# Substitutions in a minibinder for an ABM domain-containing protein

The target is an ABM domain-containing protein from Hyphomicrobiales.

Target sequence: MTHALNLVIPIKQDAETKEKLRNLEAIFASQVQGEIERALKKSKIVHFARVFVIDDKYILVITEYEGDHEEYTEFFRNELPGVFGHIFALADLDVDVTNPVAFWEASMSCNRRSLGTATDGSTDYHGKPAGWLFSAYGHRTVREMQDLVGDQD

Starting binder: GKEEKAKARYEGFNRMFDIYEMALKDKSGKKADKIVREYEELIAFYKENGLDDEAEIARRALEEYRRQQ

Folding the sequences together gives this model.
Amino acid sequence: MTHALNLVIPIKQDAETKEKLRNLEAIFASQVQGEIERALKKSKIVHFARVFVIDDKYILVITEYEGDHEEYTEFFRNELPGVFGHIFALADLDVDVTNPVAFWEASMSCNRRSLGTATDGSTDYHGKPAGWLFSAYGHRTVREMQDLVGDQD
Amino acid sequence: GKEEKAKARYEGFNRMFDIYEMALKDKSGKKADKIVREYEELIAFYKENGLDDEAEIARRALEEYRRQQ
């Protein structure tokens, strides 16, 4: 099953935090983007990921992924702990990213349900019926899409 | 193993971010030798932990820093 992740992370509004945000933005293309691309390709389960900032008030992490929520979250804790650690620090969540439970709880606390109701039996992080992920061509796996368009390592 | 690499990724990213902030605040350029050493140590740290992709990202960051000096 394909899921939508919508992390909406409120940013602390003090000057020090905004400076950290500016610095993270400044290095994003040169130093963060490559790490995210490596992690996504290694995952074999993530279709798209977007990270963006709204009015210096929220940082959003938006992904479309397959499979188990906990396995997804644990994979990215192991592959991108520095990136997520800095993102959660902007919200004063003070997450020990080396602690799987703390990382899971922080992710769950920031996740927002999509509108609509899933018709494929998908459930959200809390075991409730998921919101709906709309697709022009249906919910195909990353593997199926790679087979259709030619897999590139 | 996997847990050791995750810890190394965390430490390495934090160091890379700290080096960037140091470079940004060093308007006079007086810390250039220190910044270069910090990058070189970070690259070595990544290689020692089997994180070759991260080491290459850090190497490119050092190269860019030197070009701007």
């Amino acid at each position: 099953m394909t899921h939508a992740l919508n992390l909406v992370i409120p940013i602390k509004q003090d000057a020090e935090t905004k400076e950290k945000l500016r610095n993270l933005e400044a290095i994003f293309a040169s130093q963060v983007q490559g790490e995210i691309e490596r992690a996504l390709k290694k995952s074999k389960i993530v279709h798209f990921a977007r990270v963006f900032v709204i009015d210096d008030k929220y940082i959003l992490v938006i992904t479309e992924y397959e499979g188990d929520h906990e396995e997804y979250t644990e994979f990215f804790r192991n592959e991108l702990p520095g990136v997520f650690g800095h993102i959660f620090a902007l919200a004063d969540l003070d997450v020990d990213v080396t602690n799987p439970v703390a990382f899971w709880e922080a992710s769950m606390s920031c996740n927002r349900r999509s509108l609509g109701t899933a018709t494929d039996g998908s459930t959200d992080y809390h075991g409730k019926p998921a919101g709906w992920l709309f697709s022009a061509y249906g919910h195909r796996t990353v593997r199926e899409m790679q087979d259709l368009v030619g897999d590139q390592d | 193993g996997k847990e050791e690499k995750a810890k190394a990724r965390y430490e390495g990213f934090n160091r890379m971010f700290d080096i960037y902030e140091m470079a940004l605040k060093d308007k006079s350029g007086k810390k250039a030798d220190k910044i270069v050493r910090e990058y070189e140590e970070l690259i070595a740290f990544y290689k020692e932990n089997g994180l070759d992709d991260e080491a290459e990202i850090a190497r490119r960051a050092l190269e860019e820093y030197r070009r701007q000096q």

All structures and binding effects described here are computed, and none has been measured.

1. What happens when the starting binder, our first parent, takes F13I and Y39E together? F13 packs against the target's V32, G82, V83 and H86, while Y39 grazes its Q31. The modelled interaction gets much weaker, and no reliable pose emerges. Isoleucine may fill that largely nonpolar patch poorly, but the new charge at 39 could also be responsible.

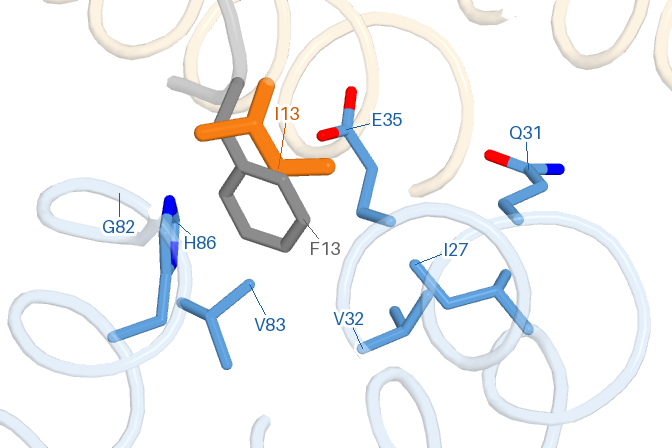
F13I near target V32, G82, V83 and H86, with the old side chain gray, the new one orange and target residues blue. The close-ups each come from a single predicted structure, whose polar contacts are dashed; the discussion ignores those that don't recur across predictions.

2. How does the binder respond to R9L with I57Y? R9 forms a salt bridge with the target's E79, hydrogen-bonds to the backbone of N78 and packs on P81. I57 rests against target Q31 and G34. The pair weakens the modelled interaction and leaves the pose uncertain. Leucine cannot make arginine's polar bonds, and tyrosine may crowd the target, though neither is tested alone.

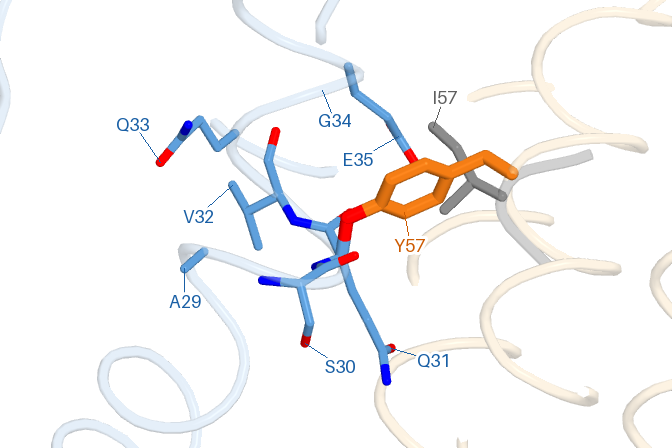
I57Y beside target Q31, G34 and E35.

3. Binder E54 makes a salt bridge with the target's R38, so what does E54T do? The modelled interaction stays about the same, and the parent is retained. Threonine hydrogen-bonds to target E35, while binder R9 loses its bond to the target's N78 backbone. These changes may roughly cancel.

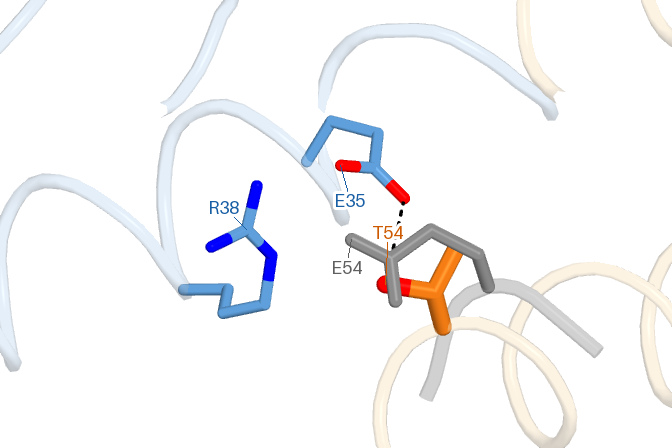
E54T with target E35 and R38.

4. What about A6V and F17I, both in the binder's first helix? A6 touches the target's N78, and F17 lies against its N23, L24, I27 and H86. The modelled interaction becomes much stronger, and this design is the new parent. V6 reaches target P81 as well as N78, I17 keeps only I27 and H86, and binder K2 gains a salt bridge to target E74. More bulk at one end and less at the other may seat the helix better, but the credit cannot be divided.

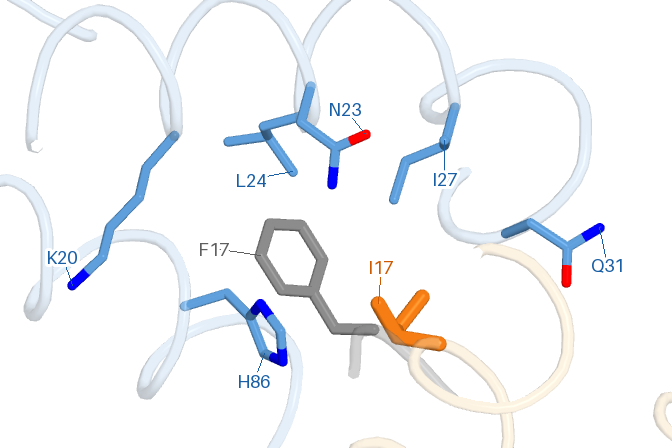
F17I near target N23, L24, I27 and H86.

5. Where does shortening two side chains, with E3D and A61G, lead? E3 pairs with the target's R77, close to its like-charged E74, and A61 has no steady target contact. The result is a much weaker modelled interaction. D3 only brushes R77, and G61 only brushes target Q31. Aspartate may be too short for the salt bridge, and glycine may loosen the third helix. Either could explain the loss.

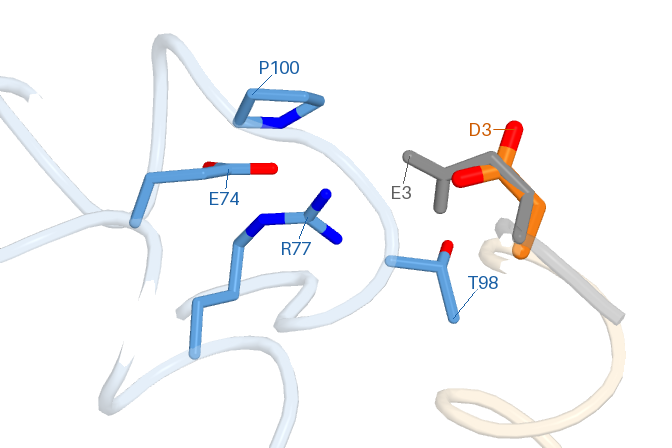
E3D beside target E74 and R77.

6. What does R9S do on its own? R9 bonds to the target's E79 and N78, but also sits near its positive R38 and K42. With serine, the modelled interaction weakens sharply. S9 keeps only the packing on target P81. Arginine's reach and polar bonds appear to be worth more than any relief from repulsion, which also fits trial 2.

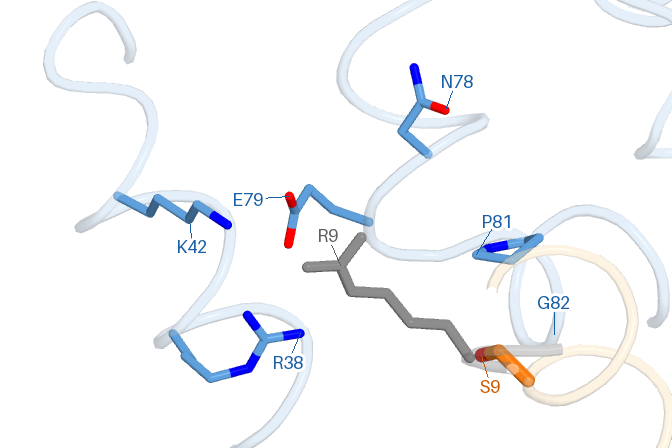
R9S among target R38, K42, N78, E79 and P81.

7. Suppose two charged residues become aromatic, through R9Y and E54Y? In the parent, R9 pairs with the target's E79 and E54 with its R38. The modelled interaction is far weaker, and the binder has no dependable placement. Tyrosine can form neither salt bridge. Losing R9 could be enough, judging by trial 6, so this says little about position 54.

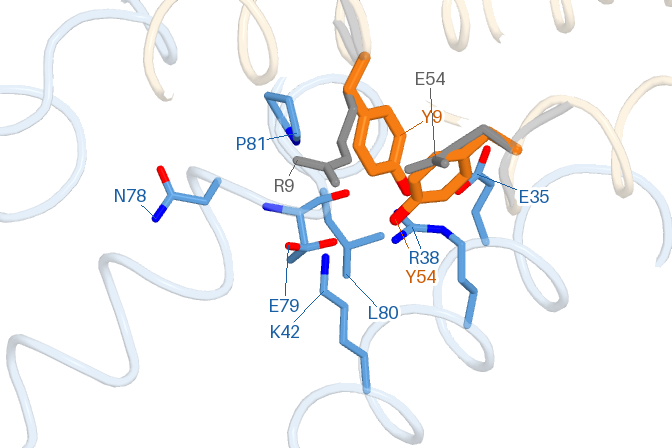
R9Y and E54Y, laid onto the parent's pose, near target E35, R38, N78 and E79.

8. How does N14L fare, given that N14 hydrogen-bonds to the target's H86? The modelled interaction gets weaker. Leucine finds no steady contact, and binder I17 also loses its packing on H86. In this parent, the hydrogen bond seems to be lost with nothing to make up for it.

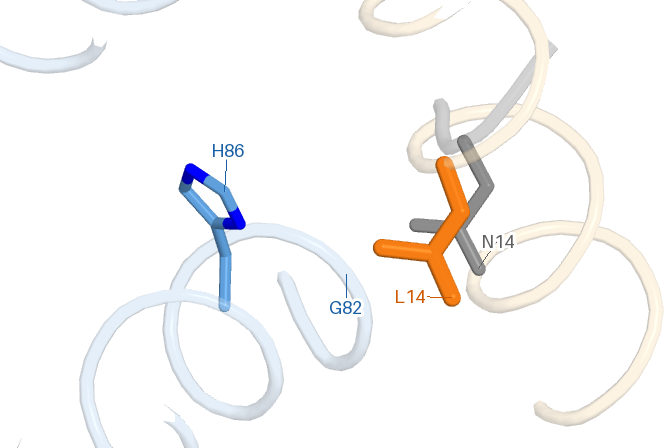
N14L near target G82 and H86.

9. What does E54T do now that the parent carries V6 and I17? E54 still pairs with the target's R38, but here it also lies near the target's acidic E35 and E79. This time the modelled interaction strengthens, and T54 is carried forward. Threonine only lightly touches E35 and R38, while binder D53 gains salt bridges to target R38 and K42. Removing the charge plausibly eases repulsion and lets D53 take over. That repulsion was not evident in trial 3, which may explain the difference.

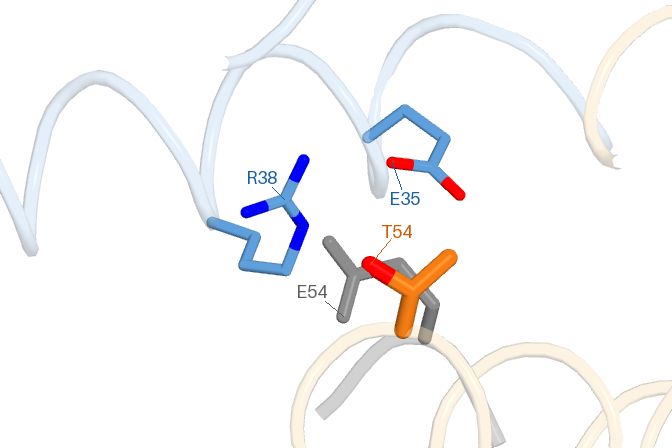
E54T with target E35 and R38.

10. What follows from D53E, which keeps the charge and adds one methylene? D53 bridges to the target's R38 and K42, with its E79 nearby. A weaker modelled interaction follows. E53 still packs on R38 but makes neither salt bridge, suggesting that the shorter aspartate places its carboxylate better.

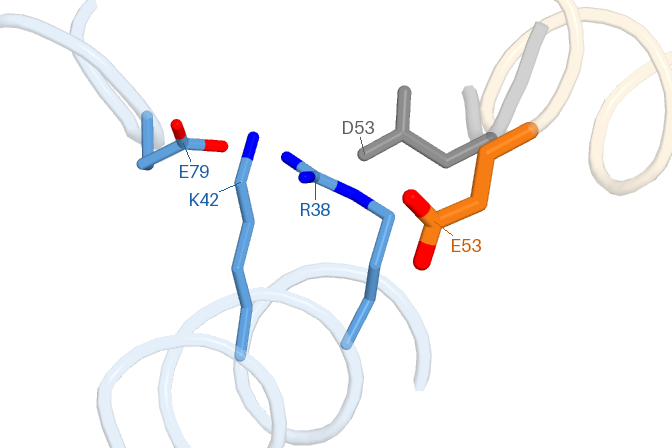
D53E near target R38, K42 and E79.

11. What if N14L is combined with Y20A? N14 hydrogen-bonds to the target's H86, while Y20 packs on its I27 and Q31 and hydrogen-bonds to S30. The modelled interaction gets stronger, and both substitutions enter the parent. L14 hardly touches H86, and A20 keeps the packing on I27 and Q31. Binder F13, M16 and E21 gain contacts with target V32, Q31 and N23, respectively. Removing the ring may let the helix settle, outweighing the lost hydrogen bonds. However, Y20A is never tried alone, and the parent has changed since trial 8.

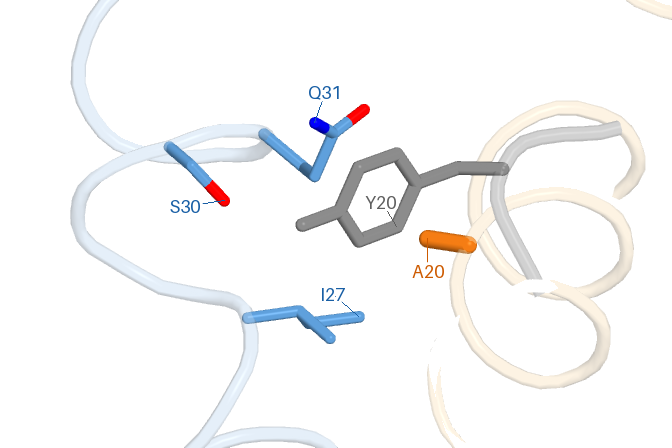
Y20A against target I27, S30 and Q31.

12. What difference do K7N and R60K make? K7 packs on the target's T98, and R60 has no steady partner on the target. The modelled interaction is essentially unchanged, so the parent stays. N7 just grazes T98, and K60 also lacks a steady contact. Both positions seem peripheral.

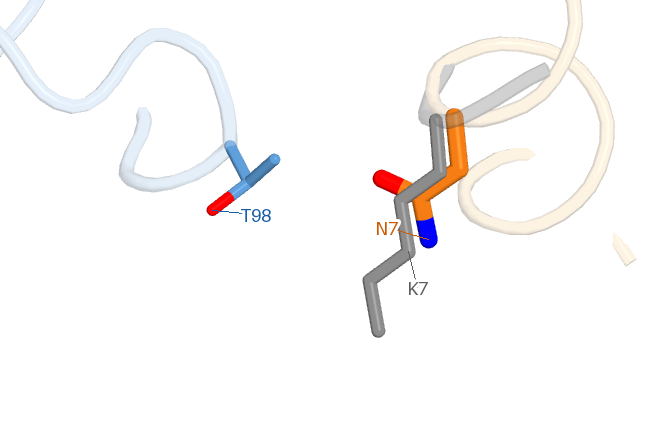
K7N beside target T98.

13. How does the first helix take two phenylalanines, I17F and A20F? I17 lightly touches the target's I27, V32 and H86, and A20 packs on its I27 and Q31. The modelled interaction turns much weaker. F17 packs on target N23, L24, I27 and H86, and F20 on A26 and I27. Meanwhile, binder D53 loses its bridge to target K42, and T54 its hydrogen bond to R38. The rings may shift the binder at a cost elsewhere. This agrees with trials 4 and 11 without singling out either position.

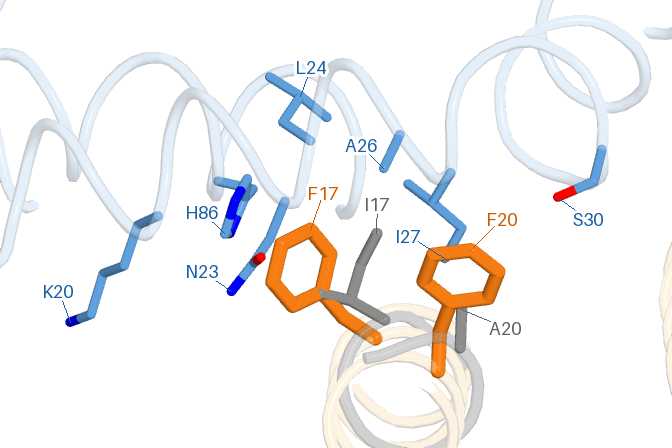
I17F and A20F near target N23, L24, A26, I27 and H86.

14. What comes of pairing K47R with D53E? K47 has no steady target contact, and D53 bridges to the target's R38 and K42. The modelled interaction holds about level, and neither substitution is kept. R47 makes no steady contact, and E53 again loses both bridges, but binder R9 gains one to target E35. That might compensate, although the contacts do not settle why the result differs from trial 10.

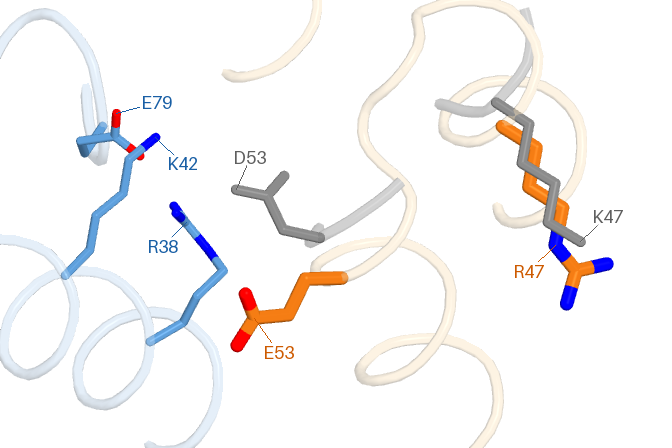
D53E and K47R, with target R38, K42 and E79.

15. What is the effect of K2Q? K2 forms a salt bridge with the target's E74, lies near its positive R77 and packs on N78. Little changes in the modelled interaction, and the parent keeps K2. Glutamine packs on N78 and hydrogen-bonds to it. The new bond and reduced repulsion probably offset the lost bridge.

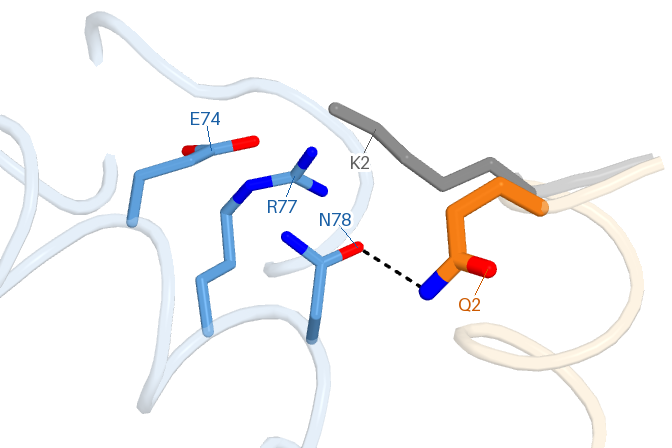
K2Q near target E74, R77 and N78.

16. What does adding a hydroxyl through F13Y do? F13 sits against the target's V32, G82, V83 and H86. The substitution makes the modelled interaction weaker. Y13 gains a hydrogen bond to H86 but loses V32, and binder T54 loses its contacts with target E35. The patch appears to suit a plain phenyl ring, with the hydroxyl perhaps displacing it, and trial 1 is consistent with that preference.

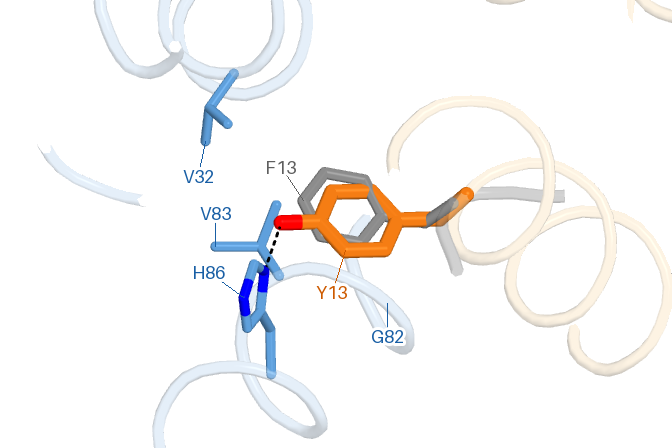
F13Y among target V32, G82, V83 and H86.

17. What does R60K do by itself, when R60 makes no steady contact with the target? The modelled interaction is about as strong as before, and the parent stands. Lysine keeps the charge and likewise has no steady partner. This suggests that K7N was also close to neutral in trial 12.

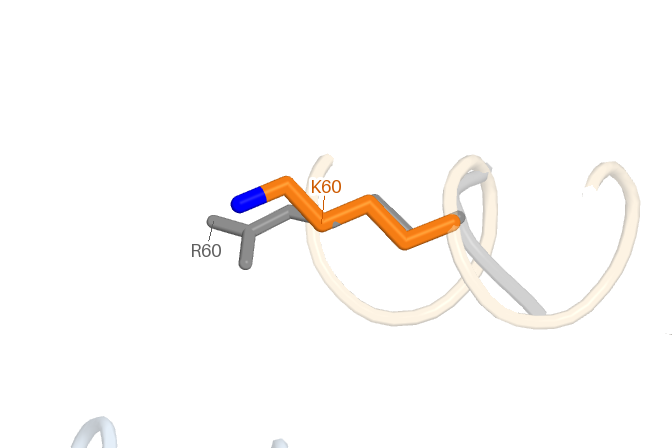
R60K, with no target residue close enough to be drawn.

The best design overall comes from trial 11 and carries A6V, N14L, F17I, Y20A and E54T. Its modelled interaction is much stronger than the starting binder's, and its interface is predicted with confidence.

Final binder: GKEEKVKARYEGFLRMIDIAEMALKDKSGKKADKIVREYEELIAFYKENGLDDTAEIARRALEEYRRQQ

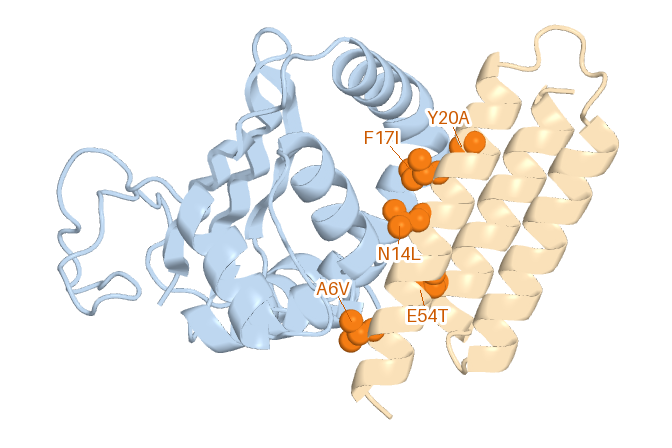
The final complex, with the target pale blue, the binder pale orange and side chains that differ from the start as orange spheres.

What, then, does this target want? Along the binder's first helix, the predictions favor phenylalanine at 13 for the target's V32, G82, V83 and H86, and arginine at 9 for its E79 and N78 backbone. Binder V6 and Y10 cover target P81 and V97. Modest nonpolar side chains are favored near target I27, with isoleucine at 17 and alanine at 20, although these, like V6 and L14, helped only as parts of pairs. Glutamate at 3 reaches target R77, and position 2 accepts lysine or glutamine.

On the third helix, the predictions favor aspartate at 53 for the target's R38 and K42, beside an uncharged threonine at 54, with I57 packing on target G34, E35 and R38. Binder positions 7 and 60 tolerate the changes tried. The predictions argue against replacing R9 or F13, lengthening D53, putting aromatic rings at both 17 and 20, or combining a shorter acid at 3 with glycine at 61.